# Reading an Antibody Interface on uS19c, One Variant at a Time

Target, small ribosomal subunit protein uS19c: MSRSLKKIPFISLSLLTKIEKMNKIGSNRNIIITWSRSSTILPLMVGYTFAVYNGREHIPLLISDQMIGYKLGEFVQTRVYLGHTKTDKKSKR
Starting antibody Fv, heavy chain (H:) and light chain (L:), each numbered straight through from its first residue: VH: EVQLVESGGGLVQPGGSLRLSCATSGFTISKYWMSWVRQAPGKGLVWIGEVLLIKGKTNYTPSLKDQFTISRDNAKNTLYLQMNSLRAEDTAVYYCTRGPDPGKRDYTHTIAYWGQGTLVTVSS VL: DIQMTQSPSSLSASVGDRVTITCRASQDIYKFLNWYQQKPGKAPKLLIYYTNKLESGVPSRFSGSGSGTDFTFTISSLQPEDIATYYCQQGLSSPWTFGQGTKLEIK

The two are predicted to dock like this:
């Protein structure tokens, strides 16, 4: 009775490459700069600090076990000025 | 309140070894980034290394890593610095240090708390 | 290793003067820059973290600015108790290196 369902979470190749390099040098406290808000937080990312771009600056985020499975961008609100922010109708209901 | 108290400094001959201790109180040592920083007389600050939150892992200034070993005893709430093959240029005040509270600004890699320091003099 | 260079090495100023100290990083450190004050015979004390955020209890006359490689520390109106050596320190990647320090004296 094997599990057949495996999810392949999205993670950008550039981010994965940065993490692999940091593992080689043995320093998990270095800040990982990224623009990839859509990358999924994987177990190997726990203990690293990611500075995630919000449209204006990179916001630091320390990854914990409880964040696995979420996307990086879910913890960093966008700060881009949008002229329609007050008309946040996203649609109808 | 957070307290860091270094001990074990003193006079040591070149080539000798010394272990510094840092007794801590007011927090659980295993939940914080703990480090050692030194300052030679009249000189600037040099970060030596740290104990990471990941079990058993340490990180050092590369030029110092073969000479110094940082460890901790969670049961005694104590941080250690083992210093080997000491030379005159290792003469300094050695500070035990702690990072900020976790979660909000541990990403700053600031040294939020400093002990008073313990002087190590390496001389014939 | 990221090298941090402070300027000037020392300065003298009068009470009430505006004091500016600069810190330059050997590479882009974004805003991961901290400032410390060390009074004679004492351990250093954190003043400013993440370029411009004041540590709790630090007087508002202290401020910081910059990004990338060039950073500035300012005392808006120098007080007698500000006699100290000031250090910048980068927080982007280990080793967490310090500038060589700026010794501030009162005329």
């Amino acid at each position: 009775m094997s599990r057949s369902l495996k999810k392949i979470p999205f993670i950008s190749l550039s981010l994965l490459t940065k993490i692999e390099k940091m593992n080689k040098i043995g320093s998990n406290r270095n800040i990982i700069i990224t623009w990839s808000r859509s990358s999924t937080i994987l177990p190997l990312m726990v203990g690293y600090t990611f500075a995630v771009y919000n449209g204006r600056e990179h916001i630091p985020l320390l990854i914990s076990d409880q964040m696995i499975g979420y996307k990086l961008g879910e913890f960093v609100q966008t700060r881009v000025y949008l002229g329609h922010t007050k008309t946040d109708k996203k649609s109808k209901r | 309140e957070v307290q860091l108290v270094e001990s074990g400094g003193g006079l040591v001959q070149p080539g000798g070894s010394l272990r510094l201790s840092c007794a801590t109180s007011g927090f659980t040592i295993s939940k914080y980034w703990m480090s050692w920083v030194r300052q030679a007389p009249g000189k600037g600050l040099v970060w030596i290394g740290e104990v990471l939150l990941i079990k058993g892992k340490t990180n050092y200034t590369p030029s110092l890593k073969d000479q110094f070993t940082i460890s901790r005893d969670n049961a005694k709430n104590t941080l250690y610095l083992q210093m080997n093959s000491l030379r005159a240029e290792d003469t300094a005040v050695y500070y035990c240090t702690r990072g900020p509270d976790p979660g909000k600004r541990d990403y700053t890699h600031t040294i939020a708390y400093w002990g008073q320091g313990t002087l190590v003099t390496v001389s014939s | 290793d990221i090298q941090m260079t402070q300027s000037p090495s020392s300065l003298s100023a009068s009470v009430g003067d505006r004091v500016t100290i600069t810190c330059r990083a050997s590479q882009d450190i974004y805003k991961f820059l901290n400032w410390y004050q060390q009074k004679p015979g004492k351990a250093p004390k954190l003043l400013i973290y993440y370029t411009n955020k004041l540590e709790s209890g630090v007087p508002s006359r202290f401020s910081g600015s910059g990004s990338g490689t060039d950073f500035t520390f300012t005392i808006s109106s120098l007080q007698p108790e500000d006699i100290a050596t000031y250090y910048c320190q980068q927080g982007l990647s280990s080793p967490w290196t310090f500038g060589q320090g700026t010794k501030l004296e009162i005329k």

Structures and binding verdicts alike are computed here, and none has been measured.

## The tip of CDR-H3 and the light-chain loops

Q: What is the expected affinity change for the variant with Y to H at position H:107 and Y to T at position L:30?

A: A decrease. The contacts alone do not show why: H:H107 still rests against target P60, and L:T30 still reaches target I33 and H58, as the tyrosines do. One possible reason is size, since both replacements are smaller than tyrosine and offer less surface to bury. The starting design remains the current lead.

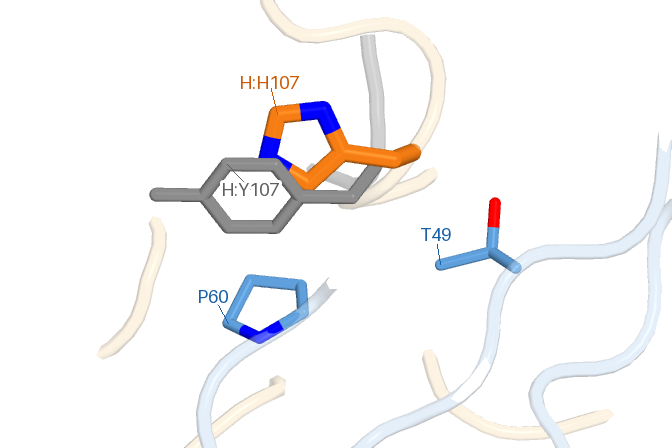
Y to H at position H:107, with the old side chain in gray, the new one in orange and target residues T49 and P60 in blue. The close-ups each come from a single predicted structure, whose polar contacts are dashed; the text counts only contacts that most of the models share.

Q: Does the variant with N to D at position L:52 and S to V at position L:94 bind the target more tightly than the current lead does?

A: Yes, more tightly, by prediction. The listed contacts do not explain the gain. Position L:52 has no lasting contact with the target before or after. At L:94 the hydrogen bond to target N30 comes from the binder's backbone, so it survives the change of side chain. Both mutations are carried forward, and this variant is the new current lead.

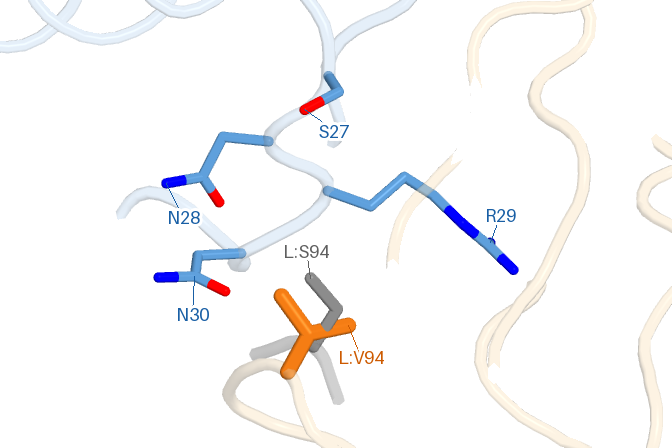
S to V at position L:94, with target residues S27, N28, R29 and N30.

## CDR-L1 and CDR-H2

Q: Consider K to T at position H:57 together with Y to Q at position L:30. Does the pair raise, lower or preserve binding to the target?

A: The prediction is that it lowers it. H:57 has no lasting contact in either version, but L:Q30 loses the tyrosine's hold on target I33 and H58. The whole pose also shifts. H:L52 leaves target R29, H:Y107 leaves P60, and the salt bridge from L:K31 to target E57 disappears. New contacts form, including side-chain hydrogen bonds from H:W33 and H:K55 to the target's backbone at G47 and L44, yet they do not appear to make up the loss. The current lead stays.

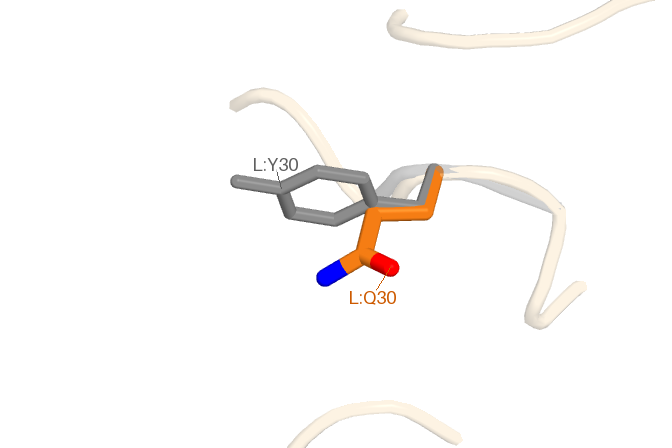
Y to Q at position L:30, with the old binder laid onto the new pose and no target residue close enough to be drawn.

Q: If you tried E to W at position H:50 and Y to S at position L:30 in the binder, what outcome for binding would you anticipate?

A: A large decline, as modelled. In the current lead, H:E50 forms a salt bridge with target R29 and L:Y30 lies against I33 and H58. With both replaced, the model cannot place the binder with confidence, so there are no new contacts to interpret. A likely factor is charge: tryptophan is neutral and cannot pair with an arginine as glutamate does. The current lead is unchanged.

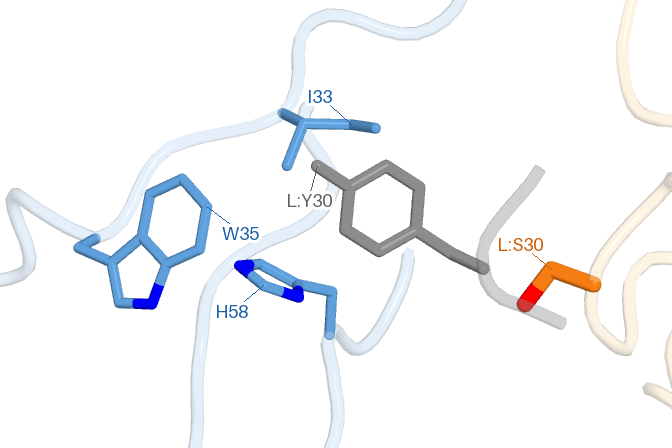
Y to S at position L:30, with target residues I33, W35 and H58.

## CDR-H2, CDR-H1 and the approach to L62

Q: Is it true that L to E at position H:52 with P to S at position H:102 would leave binding to the target unaffected?

A: Yes, essentially unaffected, by prediction. H:L52 gives up its packing against target R29, and H:P102 gives up a marginal contact with L62. Glutamate might be expected to pair with R29, but no such contact is predicted. The simplest inference is that the current lead depends little on these two contacts. It keeps its place.

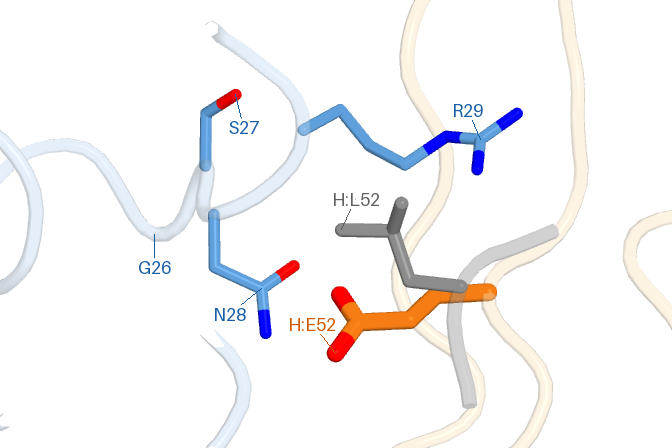
L to E at position H:52, with target residues G26, S27, N28 and R29.

Q: Is the variant with K to R at position H:57 and D to K at position H:106 a poorer binder of the target than the current lead?

A: No, an equivalent binder, as predicted. H:R57 now reaches target G26. H:K106 stays against L61 and keeps a hydrogen bond to the backbone of L62, though through its own backbone where the aspartate uses its side chain. That continuity may be why reversing the charge at H:106 costs so little. The current lead stands.

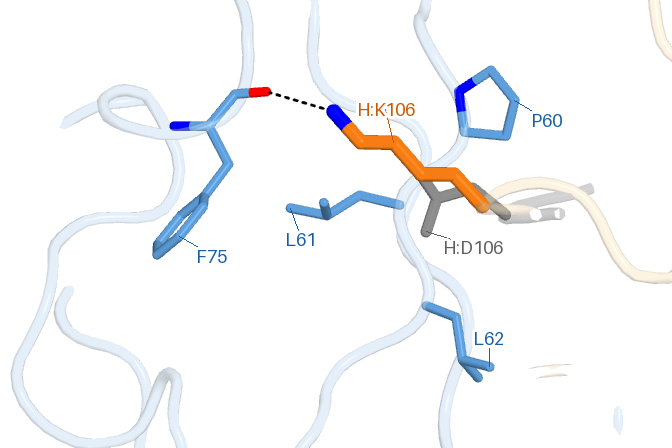
D to K at position H:106, with target residues P60, L61, L62 and F75.

Q: What is the expected affinity change for the variant with W to D at position H:33 and E to W at position H:50?

A: A decrease. The acid effectively changes places: H:D33 now forms the salt bridge with target R29, while H:W50 has only marginal contact with it. H:W33's packing against R29 and L62 is gone. Nearby, H:R105 gains a side-chain hydrogen bond to the backbone of F75, H:Y107 moves from P60 to L62, and H:T108 settles on P60. It seems that a charge pair alone does not replace an acid and an aromatic ring working together on R29. The current lead remains.

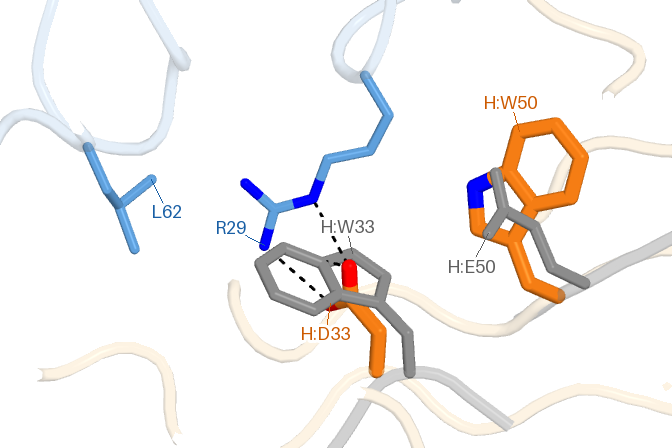
W to D at position H:33 and E to W at position H:50, with target residues R29 and L62.

## CDR-L1, CDR-L3 and the I31–I33 strand

Q: Does the variant with Y to L at position L:30 and L to H at position L:92 bind the target more tightly than the current lead does?

A: No, far less tightly, by prediction. L:L30 keeps target I33 but loses H58. L:H92 keeps its backbone pairing with I31 and its packing there, but loses I33. Farther along, L:F32 comes away from A51 and L:S93 from N30. Histidine is more polar than leucine, which may suit it poorly to this isoleucine-rich patch. The current lead is kept.

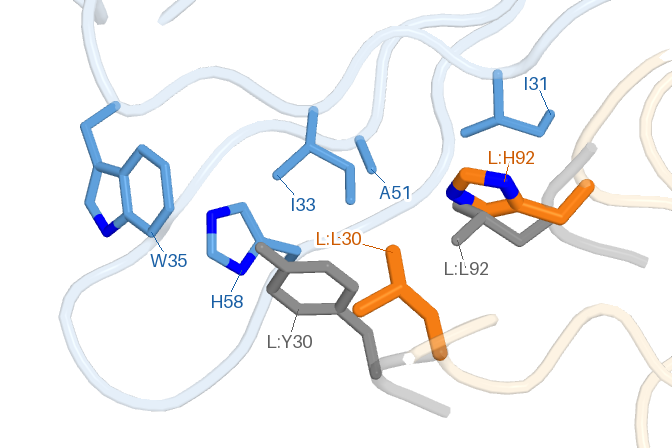
L to H at position L:92 and Y to L at position L:30, with target residues I31, I33, W35, A51 and H58.

Q: Consider D to N at position H:106 together with V to P at position L:94. Does the pair raise, lower or preserve binding to the target?

A: It lowers it greatly, in the prediction. H:N106 loses both its packing on target L61 and its hydrogen bond to L62. L:P94 packs against R29 and N30, but the backbone hydrogen bond to N30 is gone. Proline's ring limits hydrogen bonding by its own backbone, which plausibly accounts for that loss. How much each mutation contributes is not separated. The current lead stays.

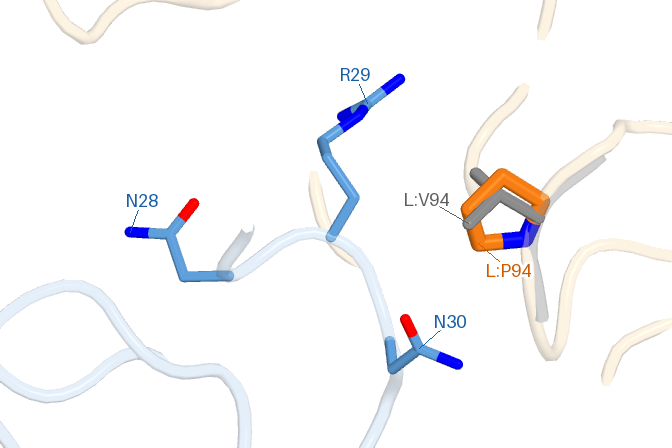
V to P at position L:94, with target residues N28, R29 and N30.

## CDR-H3 across R29, I31 and P60

Q: If you tried Y to S at position H:107 and H to N at position H:109 in the binder, what outcome for binding would you anticipate?

A: Essentially no change is predicted. H:S107 loses target I31 and P60, and H:N109 is left with marginal contact to R29 and I31, without the histidine's hydrogen bond to the backbone of R29. Meanwhile H:R105 packs against L62, and H:T108 does too while hydrogen-bonding to T49. These neighbours may compensate for what is lost. The current lead holds.

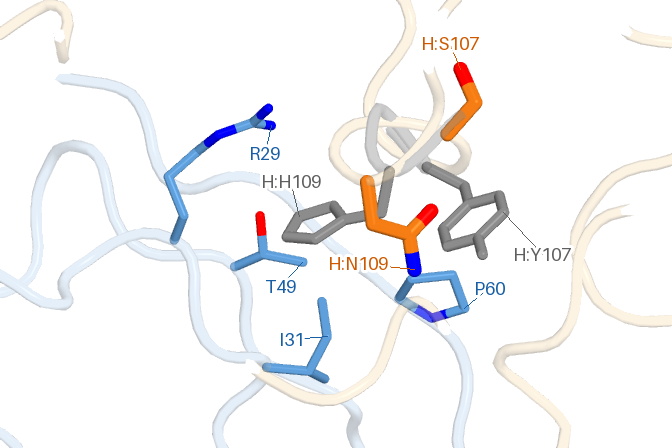
H to N at position H:109 and Y to S at position H:107, with target residues R29, I31, T49 and P60.

Q: Is it true that Y to N at position H:107 with S to G at position L:93 would leave binding to the target unaffected?

A: No, binding would drop, by prediction. H:N107 no longer reaches target I31 or P60, and L:G93 has only a faint contact with N30. H:R105 gains packing on L61, apparently not enough to compensate. Glycine has no side chain to set against N30, which may contribute, though the two mutations are not tested apart. The current lead is unchanged.

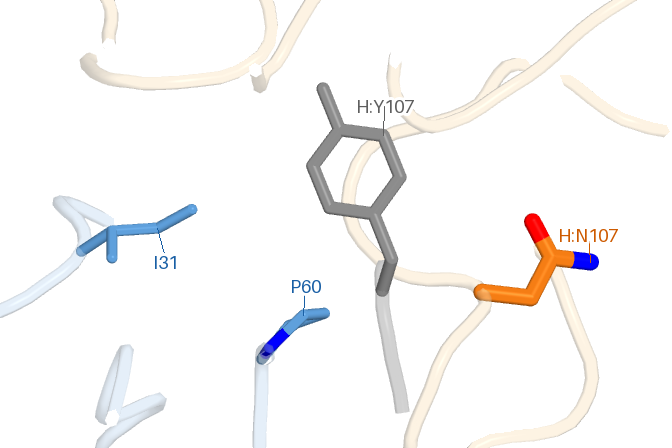
Y to N at position H:107, with target residues I31 and P60.

Q: Is the variant with H to E at position H:109 and Y to W at position L:50 a poorer binder of the target than the current lead?

A: Yes, a poorer binder, as modelled. H:E109 keeps target I31 but loses its contacts with R29. L:W50 still packs against P60 but loses the side-chain hydrogen bond to the backbone of H58; tryptophan lacks tyrosine's hydroxyl, a probable reason for that loss. H:T108 takes over on P60 as H:Y107 leaves it. The current lead remains.

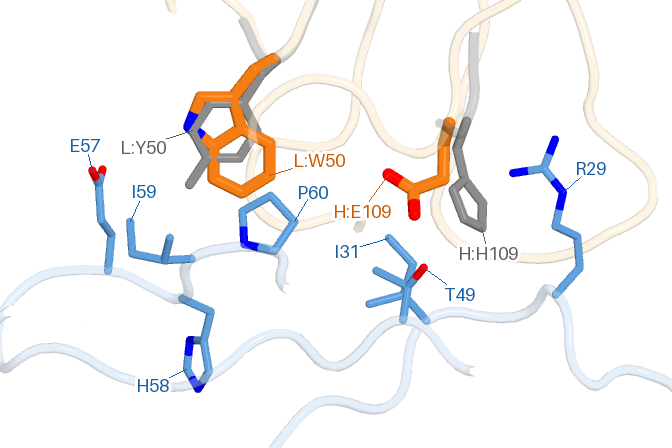
H to E at position H:109 and Y to W at position L:50, with target residues R29, I31, T49, E57, H58, I59 and P60.

## H:105 and H:106 against I59 and P60

Q: What is the expected affinity change for the variant with D to Y at position H:106 and S to A at position L:93?

A: An increase. H:Y106 exchanges the aspartate's contacts with target L61 and L62 for packing against I59 and P60. Beside it, H:R105 packs on I59 and hydrogen-bonds through its side chain to the backbones of P60 and F75, while H:Y107 leaves P60. L:A93 keeps its place against N30. An aromatic ring plausibly suits this largely nonpolar patch better than a charged side chain. Both mutations are carried forward, making this the new current lead.

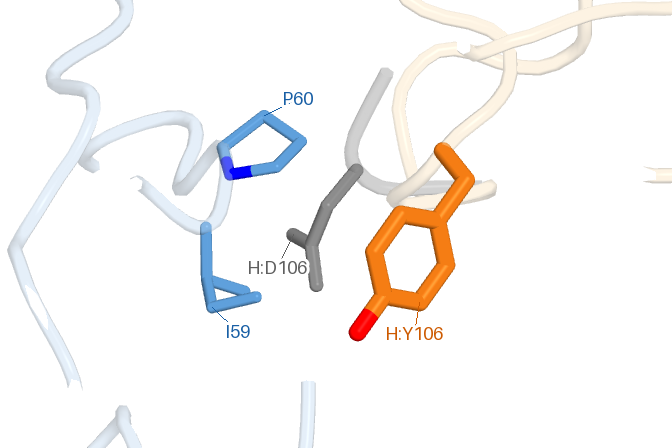
D to Y at position H:106, with the old binder laid onto the new pose and target residues I59 and P60.

Q: Does the variant with R to K at position H:105 and Y to D at position H:106 bind the target more tightly than the current lead does?

A: No, less tightly, by prediction. H:K105 keeps only a slight contact with target P60, losing I59 and both backbone hydrogen bonds. H:D106 makes no lasting contact. H:Y107 gains a hydrogen bond to R29, while H:T108 leaves I31. Lysine keeps the positive charge but has fewer hydrogen-bonding groups than arginine, so charge alone may not be enough here. The current lead stays.

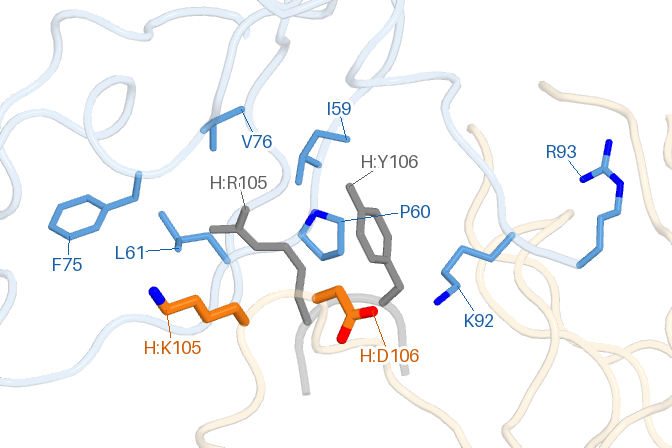
R to K at position H:105 and Y to D at position H:106, with target residues I59, P60, L61, F75, V76, K92 and R93.

Q: Consider F to Y at position L:32 together with L to Y at position L:92. Does the pair raise, lower or preserve binding to the target?

A: It lowers it greatly, the prediction says. L:Y32 keeps target I31 and P60 but loses A51. L:Y92 only grazes I31, without the leucine's backbone pairing or its packing on I33. The pose shifts, costing H:R105 its hydrogen bonds to P60 and F75 and H:Y106 its hold on P60. New contacts with V46, G47 and S64 do not seem to compensate. Tyrosine's greater bulk may be hard to fit at L:92. The current lead stands.

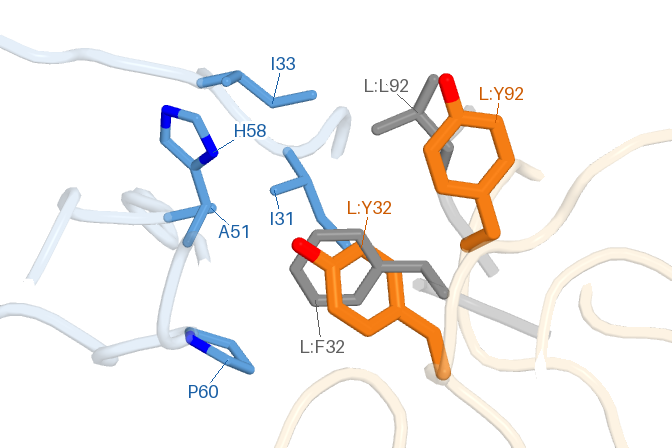
F to Y at position L:32 and L to Y at position L:92, with target residues I31, I33, A51, H58 and P60.

Q: If you tried R to M at position H:105 and T to A at position H:108 in the binder, what outcome for binding would you anticipate?

A: A large decline is predicted. H:M105 packs on target I59 and V76 but loses the hydrogen bonds to P60 and F75, which its side chain cannot form as arginine's does. H:A108 moves from I31 to P60. Contacts also weaken elsewhere: H:Y106 leaves P60, L:Y30 leaves H58, and L:K31 no longer packs on E57. The current lead is kept.

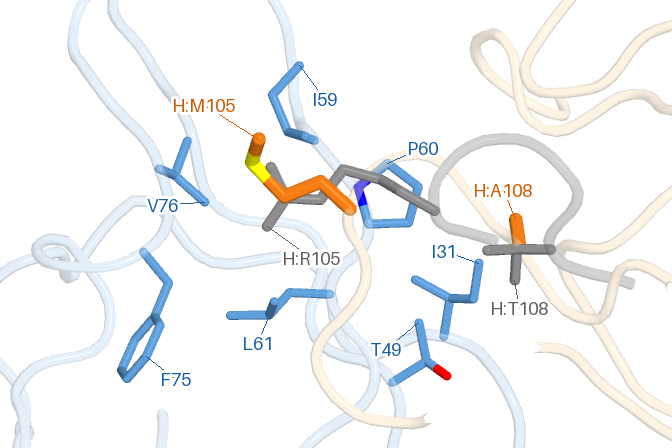
R to M at position H:105 and T to A at position H:108, with target residues I31, T49, I59, P60, L61, F75 and V76.

## The whole interface

The best design overall carries four mutations: N to D at L:52, S to V at L:94, D to Y at H:106 and S to A at L:93. It is predicted to bind far better than the starting design.

Final design, heavy chain then light chain: VH: EVQLVESGGGLVQPGGSLRLSCATSGFTISKYWMSWVRQAPGKGLVWIGEVLLIKGKTNYTPSLKDQFTISRDNAKNTLYLQMNSLRAEDTAVYYCTRGPDPGKRYYTHTIAYWGQGTLVTVSS VL: DIQMTQSPSSLSASVGDRVTITCRASQDIYKFLNWYQQKPGKAPKLLIYYTDKLESGVPSRFSGSGSGTDFTFTISSLQPEDIATYYCQQGLAVPWTFGQGTKLEIK

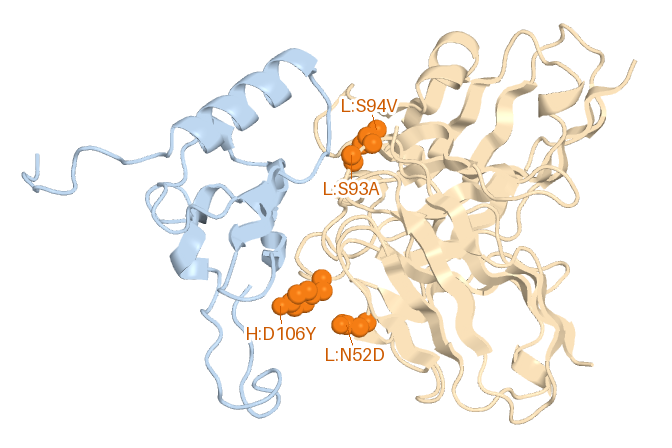
The whole final complex, with the target in pale blue, the binder in pale orange and the side chains that differ from the start as orange spheres.

## What this target wants from a binder

The predictions favor an acid facing target R29, with an aromatic ring beside it: H:E50 and H:W33. Both variants with tryptophan at H:50 fare worse, though each carries a second mutation.

Against I59 and P60, they favor an aromatic side chain at H:106 beside an arginine at H:105 that hydrogen-bonds to the target's backbone. Lysine or methionine at H:105 accompanies a loss, again never alone.

Along I31 and I33, they favor leucine at L:92 and tyrosine at L:30. Four replacements at L:30 (T, Q, S and L) all appear in weaker variants, each with a partner mutation. At L:50, tyrosine serves both P60 and the backbone of H58.

Near N30, a small side chain at L:93 and a residue at L:94 that preserves the backbone hydrogen bond look suitable. Glycine at L:93 and proline at L:94 are best avoided, with the same caution about paired mutations.

Some positions look more forgiving. H:52 and H:102 tolerate their one joint change, and H:107 and H:109 tolerate serine and asparagine together, though other changes at those last two positions accompany losses.